# Design review: a minibinder against a GFA family protein

The starting design is a 64-residue helical minibinder that lays its third helix across the loops and strands of a GFA family protein from Pseudomonadota. All structures and binding outcomes here are computed, and none comes from an assay.

Target sequence: MQRTARCHCGNLTVECRGEPVNVFMCHCEMCQRRTGTAFNLGAWFPQGDVKISGPRKSYQRSGELGAQWTFQFCPNCGTSVCWTLESVFPDQVGVAVGCFADPGFPAPTLSFYGARRHAWLTQPAATPSHLGTLGSELE

Starting design: GRRYRSAEEIRAMTDAEIEEVIREIREMTNVNIRRMYAYQVRKAVPPSPGAPRLKEELRAIIRS

Predicted starting complex, target first:
């Protein structure tokens, strides 16, 4: 099975083969600001299953634990489509699930930074929900 | 409840206790959770004569 994620204008595409390694929600402040929505919904894929095509620019920043995130976005429309986190997942590419625009995409199985989650937002049943990262209290 | 050790808990641990956490990490089957937990534990390892070895073991798990 193959799925294609696209930026808003369509210039930047990310083809993904097979099922994601995992699908997660992150409610942290960075993810909310980056996406312009209530949370990030992301999917990790093995980098060998991902083909990125089209123009893109990168933005790098440190996460809460000091790991360097590299985000790739379309220079025409600004959509942040994919990212890497080399110090934690050296052989994987993260992809913004919304960029598939596919309501049949697999549901998240993990949720992080629930302390920052919008109060009106519920999550899928049986999704472990951490108030922060791993090792924080479960909701 | 809680299954993963917090940074505060790791900072309070001895080398031997952290070695036990590393053994638990090696047994985890979900590759992304294992790598994420190993990264988090590595960041929290307190200073000790054994800390460089413990940190290198955790780094190897992240890269495996």
């Amino acid at each position: 099975m193959q799925r294609t994620a696209r930026c808003h204008c369509g210039n930047l595409t990310v083809e993904c083969r097979g099922e994601p390694v995992n699908v997660f929600m992150c409610h942290c402040e960075m993810c909310q600001r980056r996406t312009g929505t209530a949370f990030n919904l992301g999917a990790w894929f093995p980098q060998g299953d991902v083909k990125i095509s089209g123009p893109r620019k990168s933005y790098q920043r440190s996460g809460e634990l000091g790991a360097q995130w590299t985000f790739q976005f379309c220079p025409n429309c600004g959509t942040s489509v994919c990212w890497t986190l080399e110090s934690v997942f050296p052989d994987q590419v993260g992809v913004a699930v919304g960029c598939f625009a596919d309501p049949g995409f697999p549901a998240p199985t993990l949720s992080f930074y629930g302390a920052r989650r919008h109060a009106w937002l519920t999550q899928p049943a049986a999704t472990p929900s951490h108030l922060g990262t791993l090792g924080s209290e479960l909701e | 409840g809680r299954r993963y050790r917090s940074a505060e808990e790791i900072r309070a641990m001895t080398d031997a206790e952290i070695e036990e956490v590393i053994r638990e990490i090696r047994e985890m089957t979900n590759v992304n959770i294992r790598r994420m937990y190993a990264y988090q534990v590595r960041k929290a390892v307190p200073p000790s004569p054994g800390a460089p070895r413990l940190k290198e073991e955790l780094r190897a798990i992240i890269r495996s």

On helix 3, binder I33 and M36 meet a hydrophobic patch formed by target F89, L110, F112 and L134. Binder Y39 lies among target L65, A67, S87 and V88. Binder N32, Y39 and Q40 supply hydrogen bonds, and binder R35 forms a salt bridge with target D91. On the flanks, the binder's loop residue Y4 rests on target H130 and L134, and its helix 4 residue I62 touches target V88. All substitutions are in the binder.

## 1. R5→K, R35→K

Binder R5, in the N-terminal loop, grazes target G135, while binder R35 rests on target F89 and P90 and pairs with D91. Predicted binding is stronger, and this variant becomes the working design.

K5 makes no lasting contact, and K35 keeps only target F89. Binder Y4 gains target G135, while binder Q40 stops packing against target T133. The salt bridge appears dispensable, though the contacts do not explain the gain.

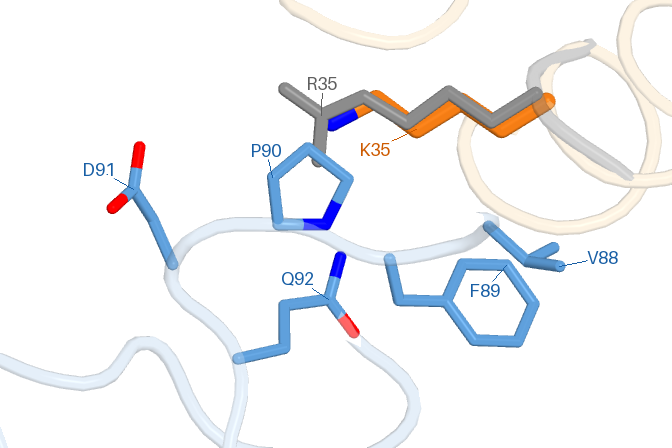
R35→K, with the old side chain in gray, the new one in orange and target F89, P90 and D91 in blue. These views use one predicted model apiece and draw its polar contacts as dashes; the description keeps to bonds found in a majority of the models.

## 2. R2→E, Y4→E, N32→Y, R63→K

Binder R2 and R63 brush target L138 and P90, respectively. Y4 covers target H130, L134 and G135, and N32 touches target F89 and hydrogen-bonds to Q92. Computed binding drops sharply.

No reliable pose emerges. Glutamate is a poor partner for target L134, and tyrosine may crowd the asparagine's site, but neither effect is isolated.

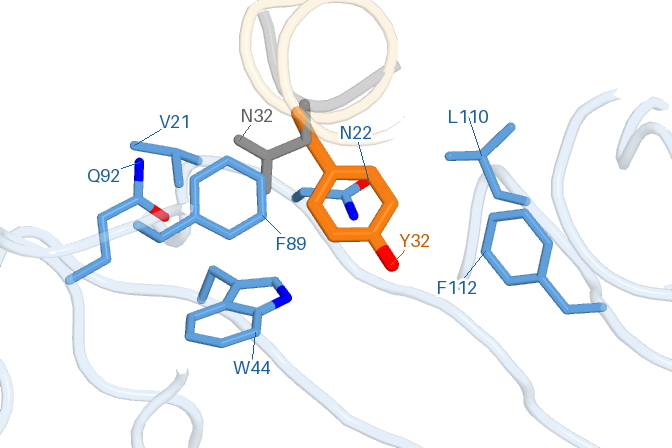
N32→Y beside target N22, W44, F89 and Q92.

## 3. R2→I, Y4→L, Y37→N, I62→T

Binder Y4 and Y37 both lean on target L134, while R2 skims target L138 and I62 meets target V88. Predicted binding is much weaker.

The binder's placement is uncertain. Removing both rings and shortening I62 plausibly strips hydrophobic cover from the flanks of the interface.

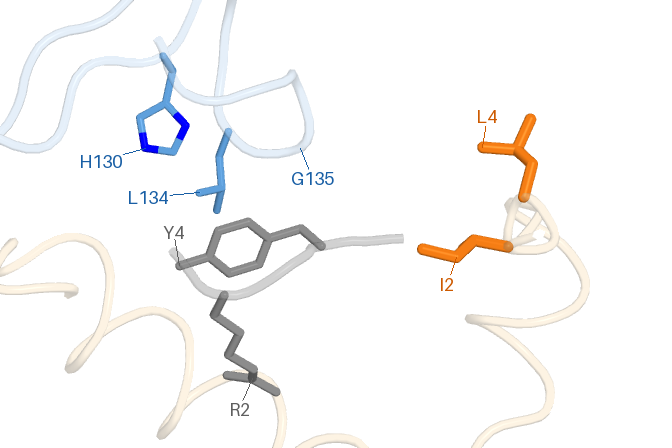
Y4→L and R2→I, overlaid on the earlier pose, near target H130, L134 and G135.

## 4. I33→M, Y39→W, Q40→A, K43→L

Binder I33 sits against target L110 and L134. Binder Y39, Q40 and K43 surround target L65, and each also hydrogen-bonds to the target backbone. The result is a steep fall in computed binding.

The complex has no dependable arrangement. Tryptophan may be too large for the tyrosine's site, while alanine offers little surface to target L65.

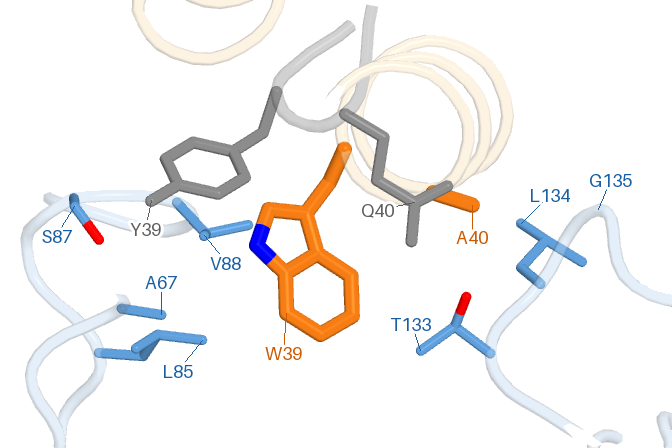
Y39→W and Q40→A with target A67, V88, T133 and L134.

## 5. R2→L, Y4→W, N32→F, K35→E

Binder N32 and K35 share target F89. In the loop, R2 just reaches target L138, and Y4 lies over target H130, L134 and G135. This variant has far weaker predicted binding.

Its contacts cannot be assigned with confidence. Extra bulk at binder positions 4 and 32 could be responsible, as could the charge reversal at 35.

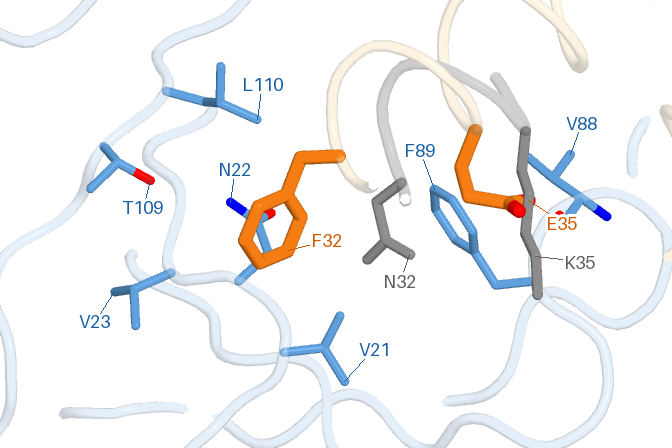
N32→F and K35→E, overlaid on the earlier pose, near target N22, F89 and L110.

## 6. N32→L, I33→W, Y39→F, Q40→I

Binder N32 hydrogen-bonds to target Q92, Y39 to the backbone of target L65 and A67, and Q40 to target T133 and the L134 backbone. I33 contacts target L110 and L134. Computed binding goes down a long way.

No clear binding mode remains. Polar groups disappear just as a bulky indole arrives at binder position 33, so the loss cannot be pinned on any one substitution.

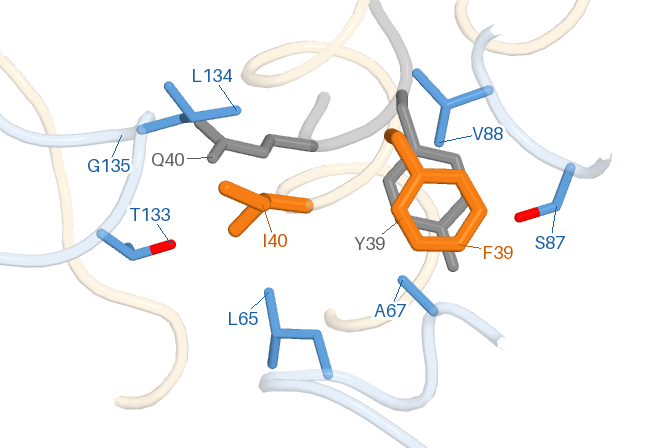
Y39→F and Q40→I with target L65, A67, T133 and L134.

## 7. M36→F, Y39→K

Binder M36 nestles among target F89, F112 and L134, and Y39 spans target L65, A67, S87 and V88. Predicted binding weakens greatly.

The model finds no convincing placement. Lysine probably suffers from bringing a charge into a largely nonpolar site, and a rigid ring may fit less well than flexible methionine.

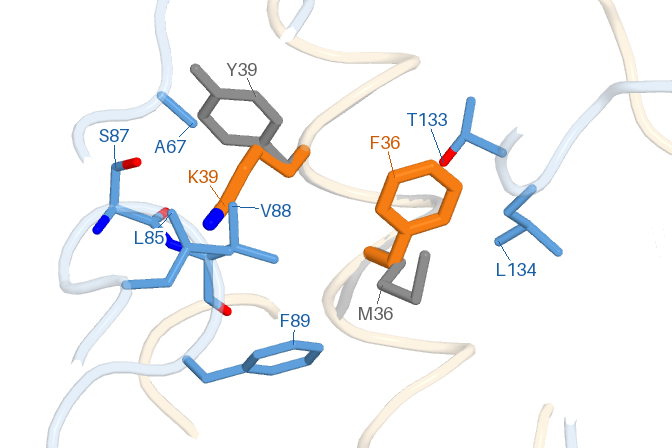
M36→F and Y39→K, overlaid on the earlier pose, near target A67, V88, F89 and L134.

## 8. N32→W, Y39→T

Binder N32 meets target F89 and Q92, while Y39 bridges the target loops carrying L65 and V88. A large loss of computed binding follows.

The pose is unresolved. Size is a plausible cause at both sites, since tryptophan needs much more room than asparagine and threonine lacks a ring's reach.

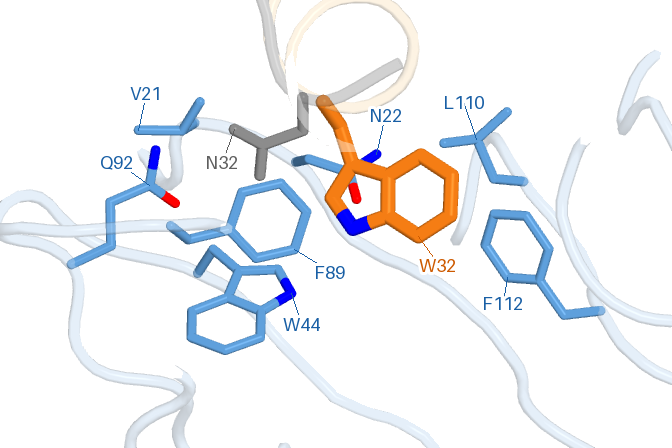
N32→W, overlaid on the earlier pose, beside target N22, W44, F89 and Q92.

## 9. K35→F, Y39→M, K43→R, I62→H

Binder K35 touches target F89, Y39 and K43 engage target L65, and both Y39 and I62 contact target V88. Predicted binding comes out far weaker.

There is no trustworthy pose to inspect. Losing the flat ring at binder position 39 and making 62 more polar may loosen the packing around target V88.

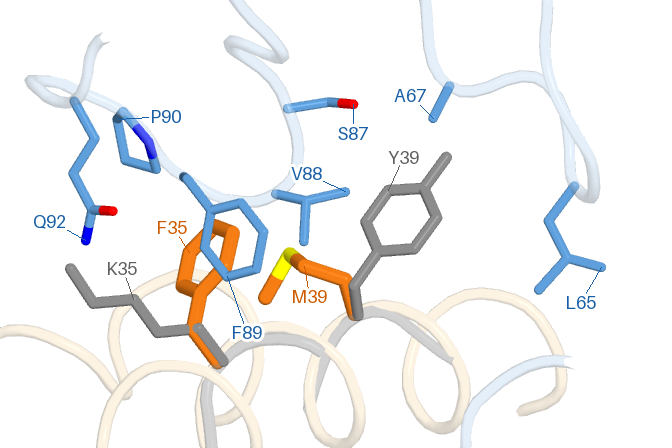
Y39→M and K35→F, overlaid on the earlier pose, near target L65, V88 and F89.

## 10. Y4→W, N32→E, I33→L, Y39→W

Binder Y4 and I33 flank target L134, N32 bonds to target Q92, and Y39 lies between target L65 and V88. Computed binding falls heavily.

The docking is again uncertain. The larger rings may not fit, and glutamate would put a charge beside target F89.

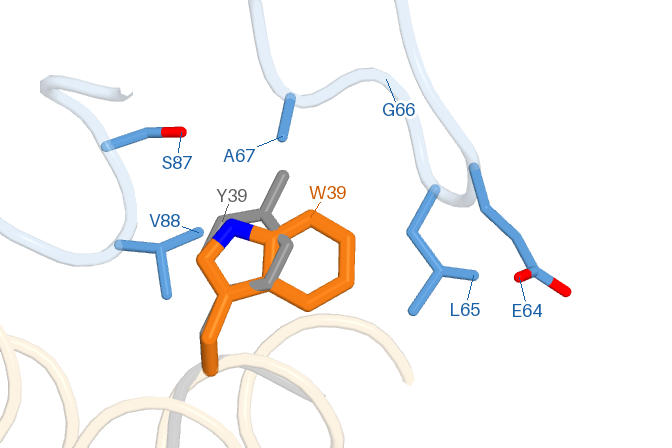
Y39→W, overlaid on the earlier pose, among target L65, A67, S87 and V88.

## 11. I33→L, Y37→V, Y39→W, K43→T

Binder I33 and Y37 press against target L134, while Y39 and K43 both touch target L65 and bond to its backbone. Predicted binding is much weaker than in the working design.

Here the contacts can be read. L33 and V37 keep their partners, but W39 loses target S87 and the backbone hydrogen bonds, and T43 has no stable contact. Binder M36 trades target F112 for V88, and binder Q40 lets go of target L134. This suggests that helix 3 sits differently, perhaps displaced by the indole or no longer steadied by K43.

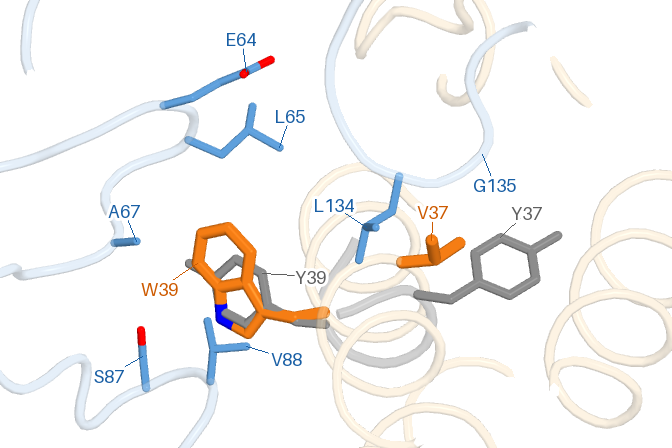
Y39→W and Y37→V with target L65, A67, V88 and L134.

## 12. R2→P, Y4→T, M36→L, Y39→R

Binder R2 lightly touches target L138, Y4 and M36 share target L134, and Y39 fills the space by target A67 and V88. Computed binding goes down steeply.

No well-defined complex results. Arginine likely suits the nonpolar site poorly, and threonine and leucine may not reproduce the packing around target L134.

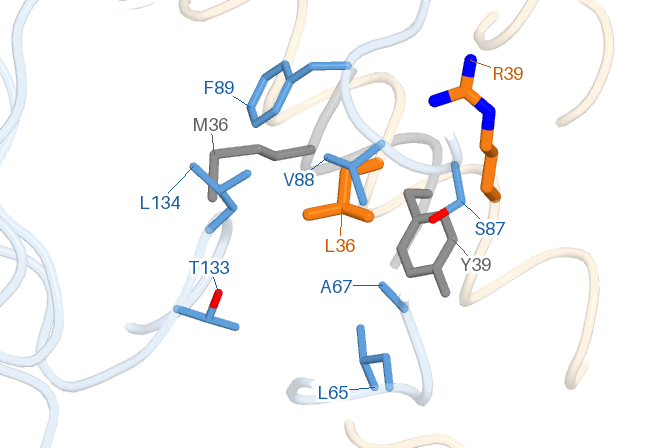
Y39→R and M36→L with target L65, V88, F89 and L134.

## 13. Y4→F, M36→F

Binder Y4 contacts target H130, L134 and G135, and M36 reaches target F89, F112 and L134. Predicted binding is weaker, though it does not collapse.

F4 keeps target H130 and L134 but loses G135. F36 gains target L65 and V88 while giving up F112. Methionine's reach toward target F112 may matter more than a broader spread of contacts, although the missing tyrosine hydroxyl could also contribute.

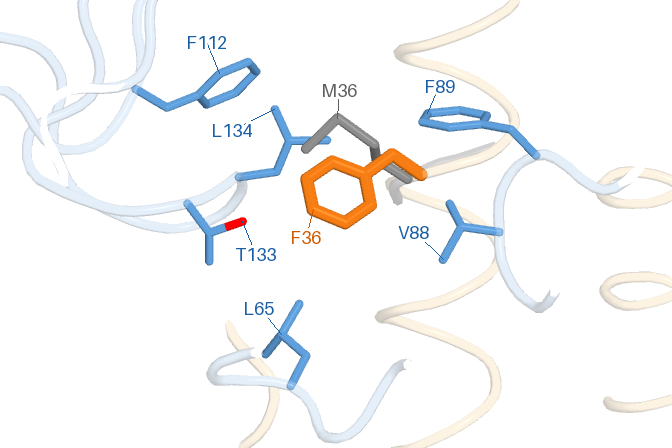
M36→F among target L65, V88, F89, F112 and L134.

## 14. K35→Y, R63→T

Binder K35 lies along target F89, and R63 has only a glancing contact with target P90. Computed binding declines sharply.

The binder cannot be placed reliably, and these modest contacts do not explain so large a loss. Both substitutions remove positive charge, which may matter near target D91.

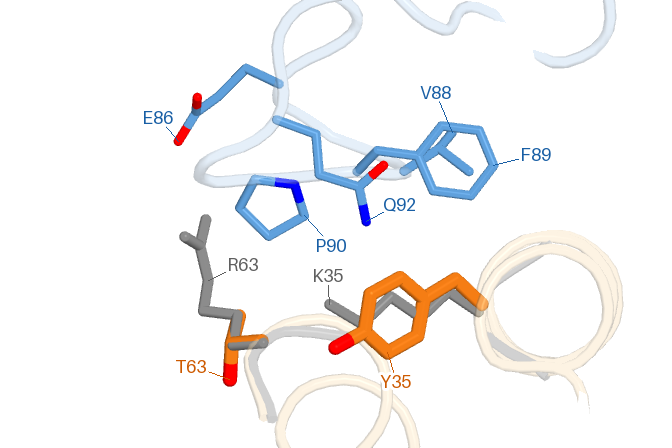
K35→Y and R63→T, overlaid on the earlier pose, near target V88, F89 and P90.

## 15. Y39→F, Q40→M, R42→M, A44→L

Binder Y39 hydrogen-bonds to the backbone of target L65 and A67, and Q40 to target T133 and the L134 backbone. Binder R42 and A44 make no consistent target contact. Computed binding goes up, and these substitutions join K5 and K35 in the working design.

F39 retains the tyrosine's packing partners without its hydrogen bonds. M40 touches only target L65, which L44 now reaches too. M42 stays off the interface, and binder Y4 loses target G135. A hydrophobic cluster around target L65 probably outweighs the lost bonds, though no single substitution can be credited. Y39→F also appears in variant 6, so that loss more likely stems from the accompanying changes.

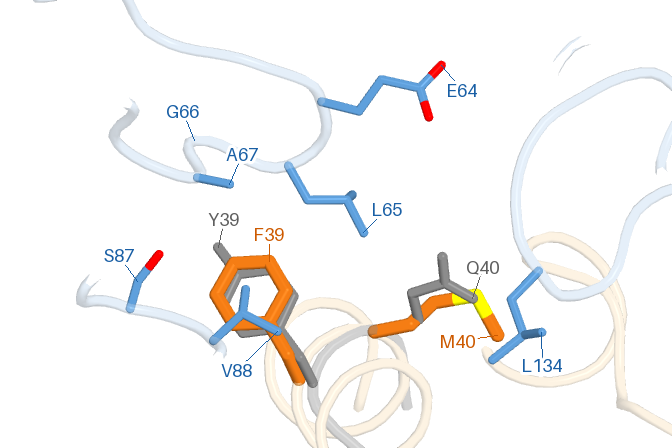
Y39→F and Q40→M with target L65, A67, S87 and V88.

## 16. R2→M, N32→K, K35→H, F39→W

Binder R2 now grazes target G135 and S136. N32 meets target N22, F89 and Q92, K35 touches target F89, and F39 sits between target L65 and V88. Against the new working design, predicted binding is far weaker.

No credible pose is found. The loss fits the earlier hints that tryptophan is oversized at binder position 39 and that 32 prefers a small, neutral polar residue.

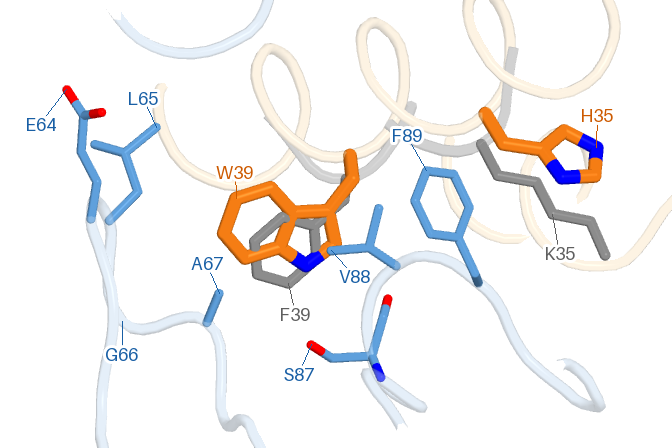
F39→W and K35→H with target L65, A67, V88 and F89.

## 17. R2→K, K43→T

Binder R2 sits at the fringe by target G135 and S136, and K43 rests against target L65. Computed binding drops a great deal.

The bound arrangement is uncertain. Because R2→K is conservative and peripheral, K43→T is the likelier cause, in keeping with threonine's lost contact in variant 11. A role for binder R2 remains possible, since every variant that replaces it fares much worse.

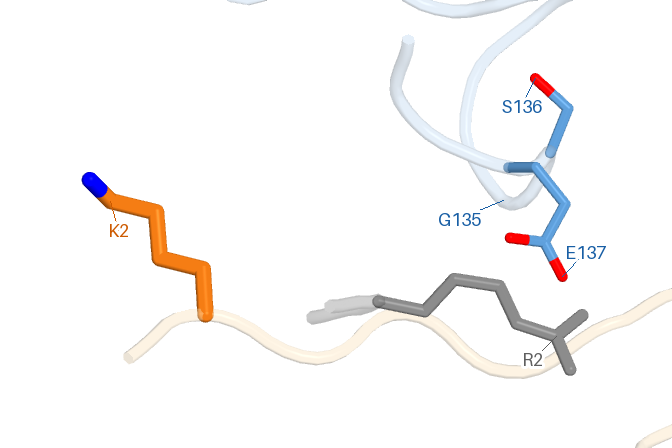
R2→K, overlaid on the earlier pose, near target G135, S136 and E137.

## The final design and what the target favors

Variant 15 is the best overall, with a confidently modelled interface and much stronger predicted binding than the start. It carries R5→K, R35→K, Y39→F, Q40→M, R42→M and A44→L.

Final design: GRRYKSAEEIRAMTDAEIEEVIREIREMTNVNIRKMYAFMVMKLVPPSPGAPRLKEELRAIIRS

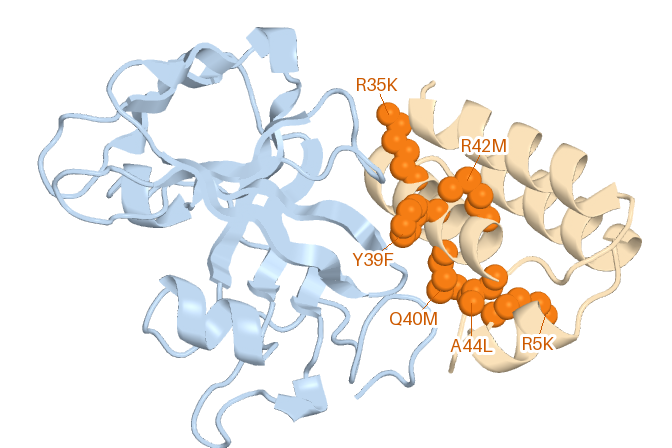
The final complex, with the target in pale blue, the binder in pale orange and the side chains that differ from the start as orange spheres.

The predictions favor a largely hydrophobic face on helix 3. Binder I33 and flexible M36 cover the patch of target F89, L110, F112 and L134, with binder Y4 and Y37 adding rings against target L134. Binder position 39 suits a six-membered aromatic ring, and its hydroxyl is optional. Side chains with ample aliphatic surface at binder positions 40, 43 and 44 gather around target L65. At the edges, the favored binder residues are a small amide at 32 for target Q92, lysine at 35 along target F89, and isoleucine at 62 against target V88 and P90.

The predictions disfavor tryptophan or nonaromatic residues at binder position 39, bulky or charged replacements for N32, phenylalanine at 36, threonine at 43, and loss of the positive charge at 35 or the rings at 4 and 37. Each of these cautions is inferred from combined substitutions. Overall, the modelled interface can spare the starting salt bridge and several hydrogen bonds, provided that well-sized nonpolar side chains cover target L65, V88, F89 and L134.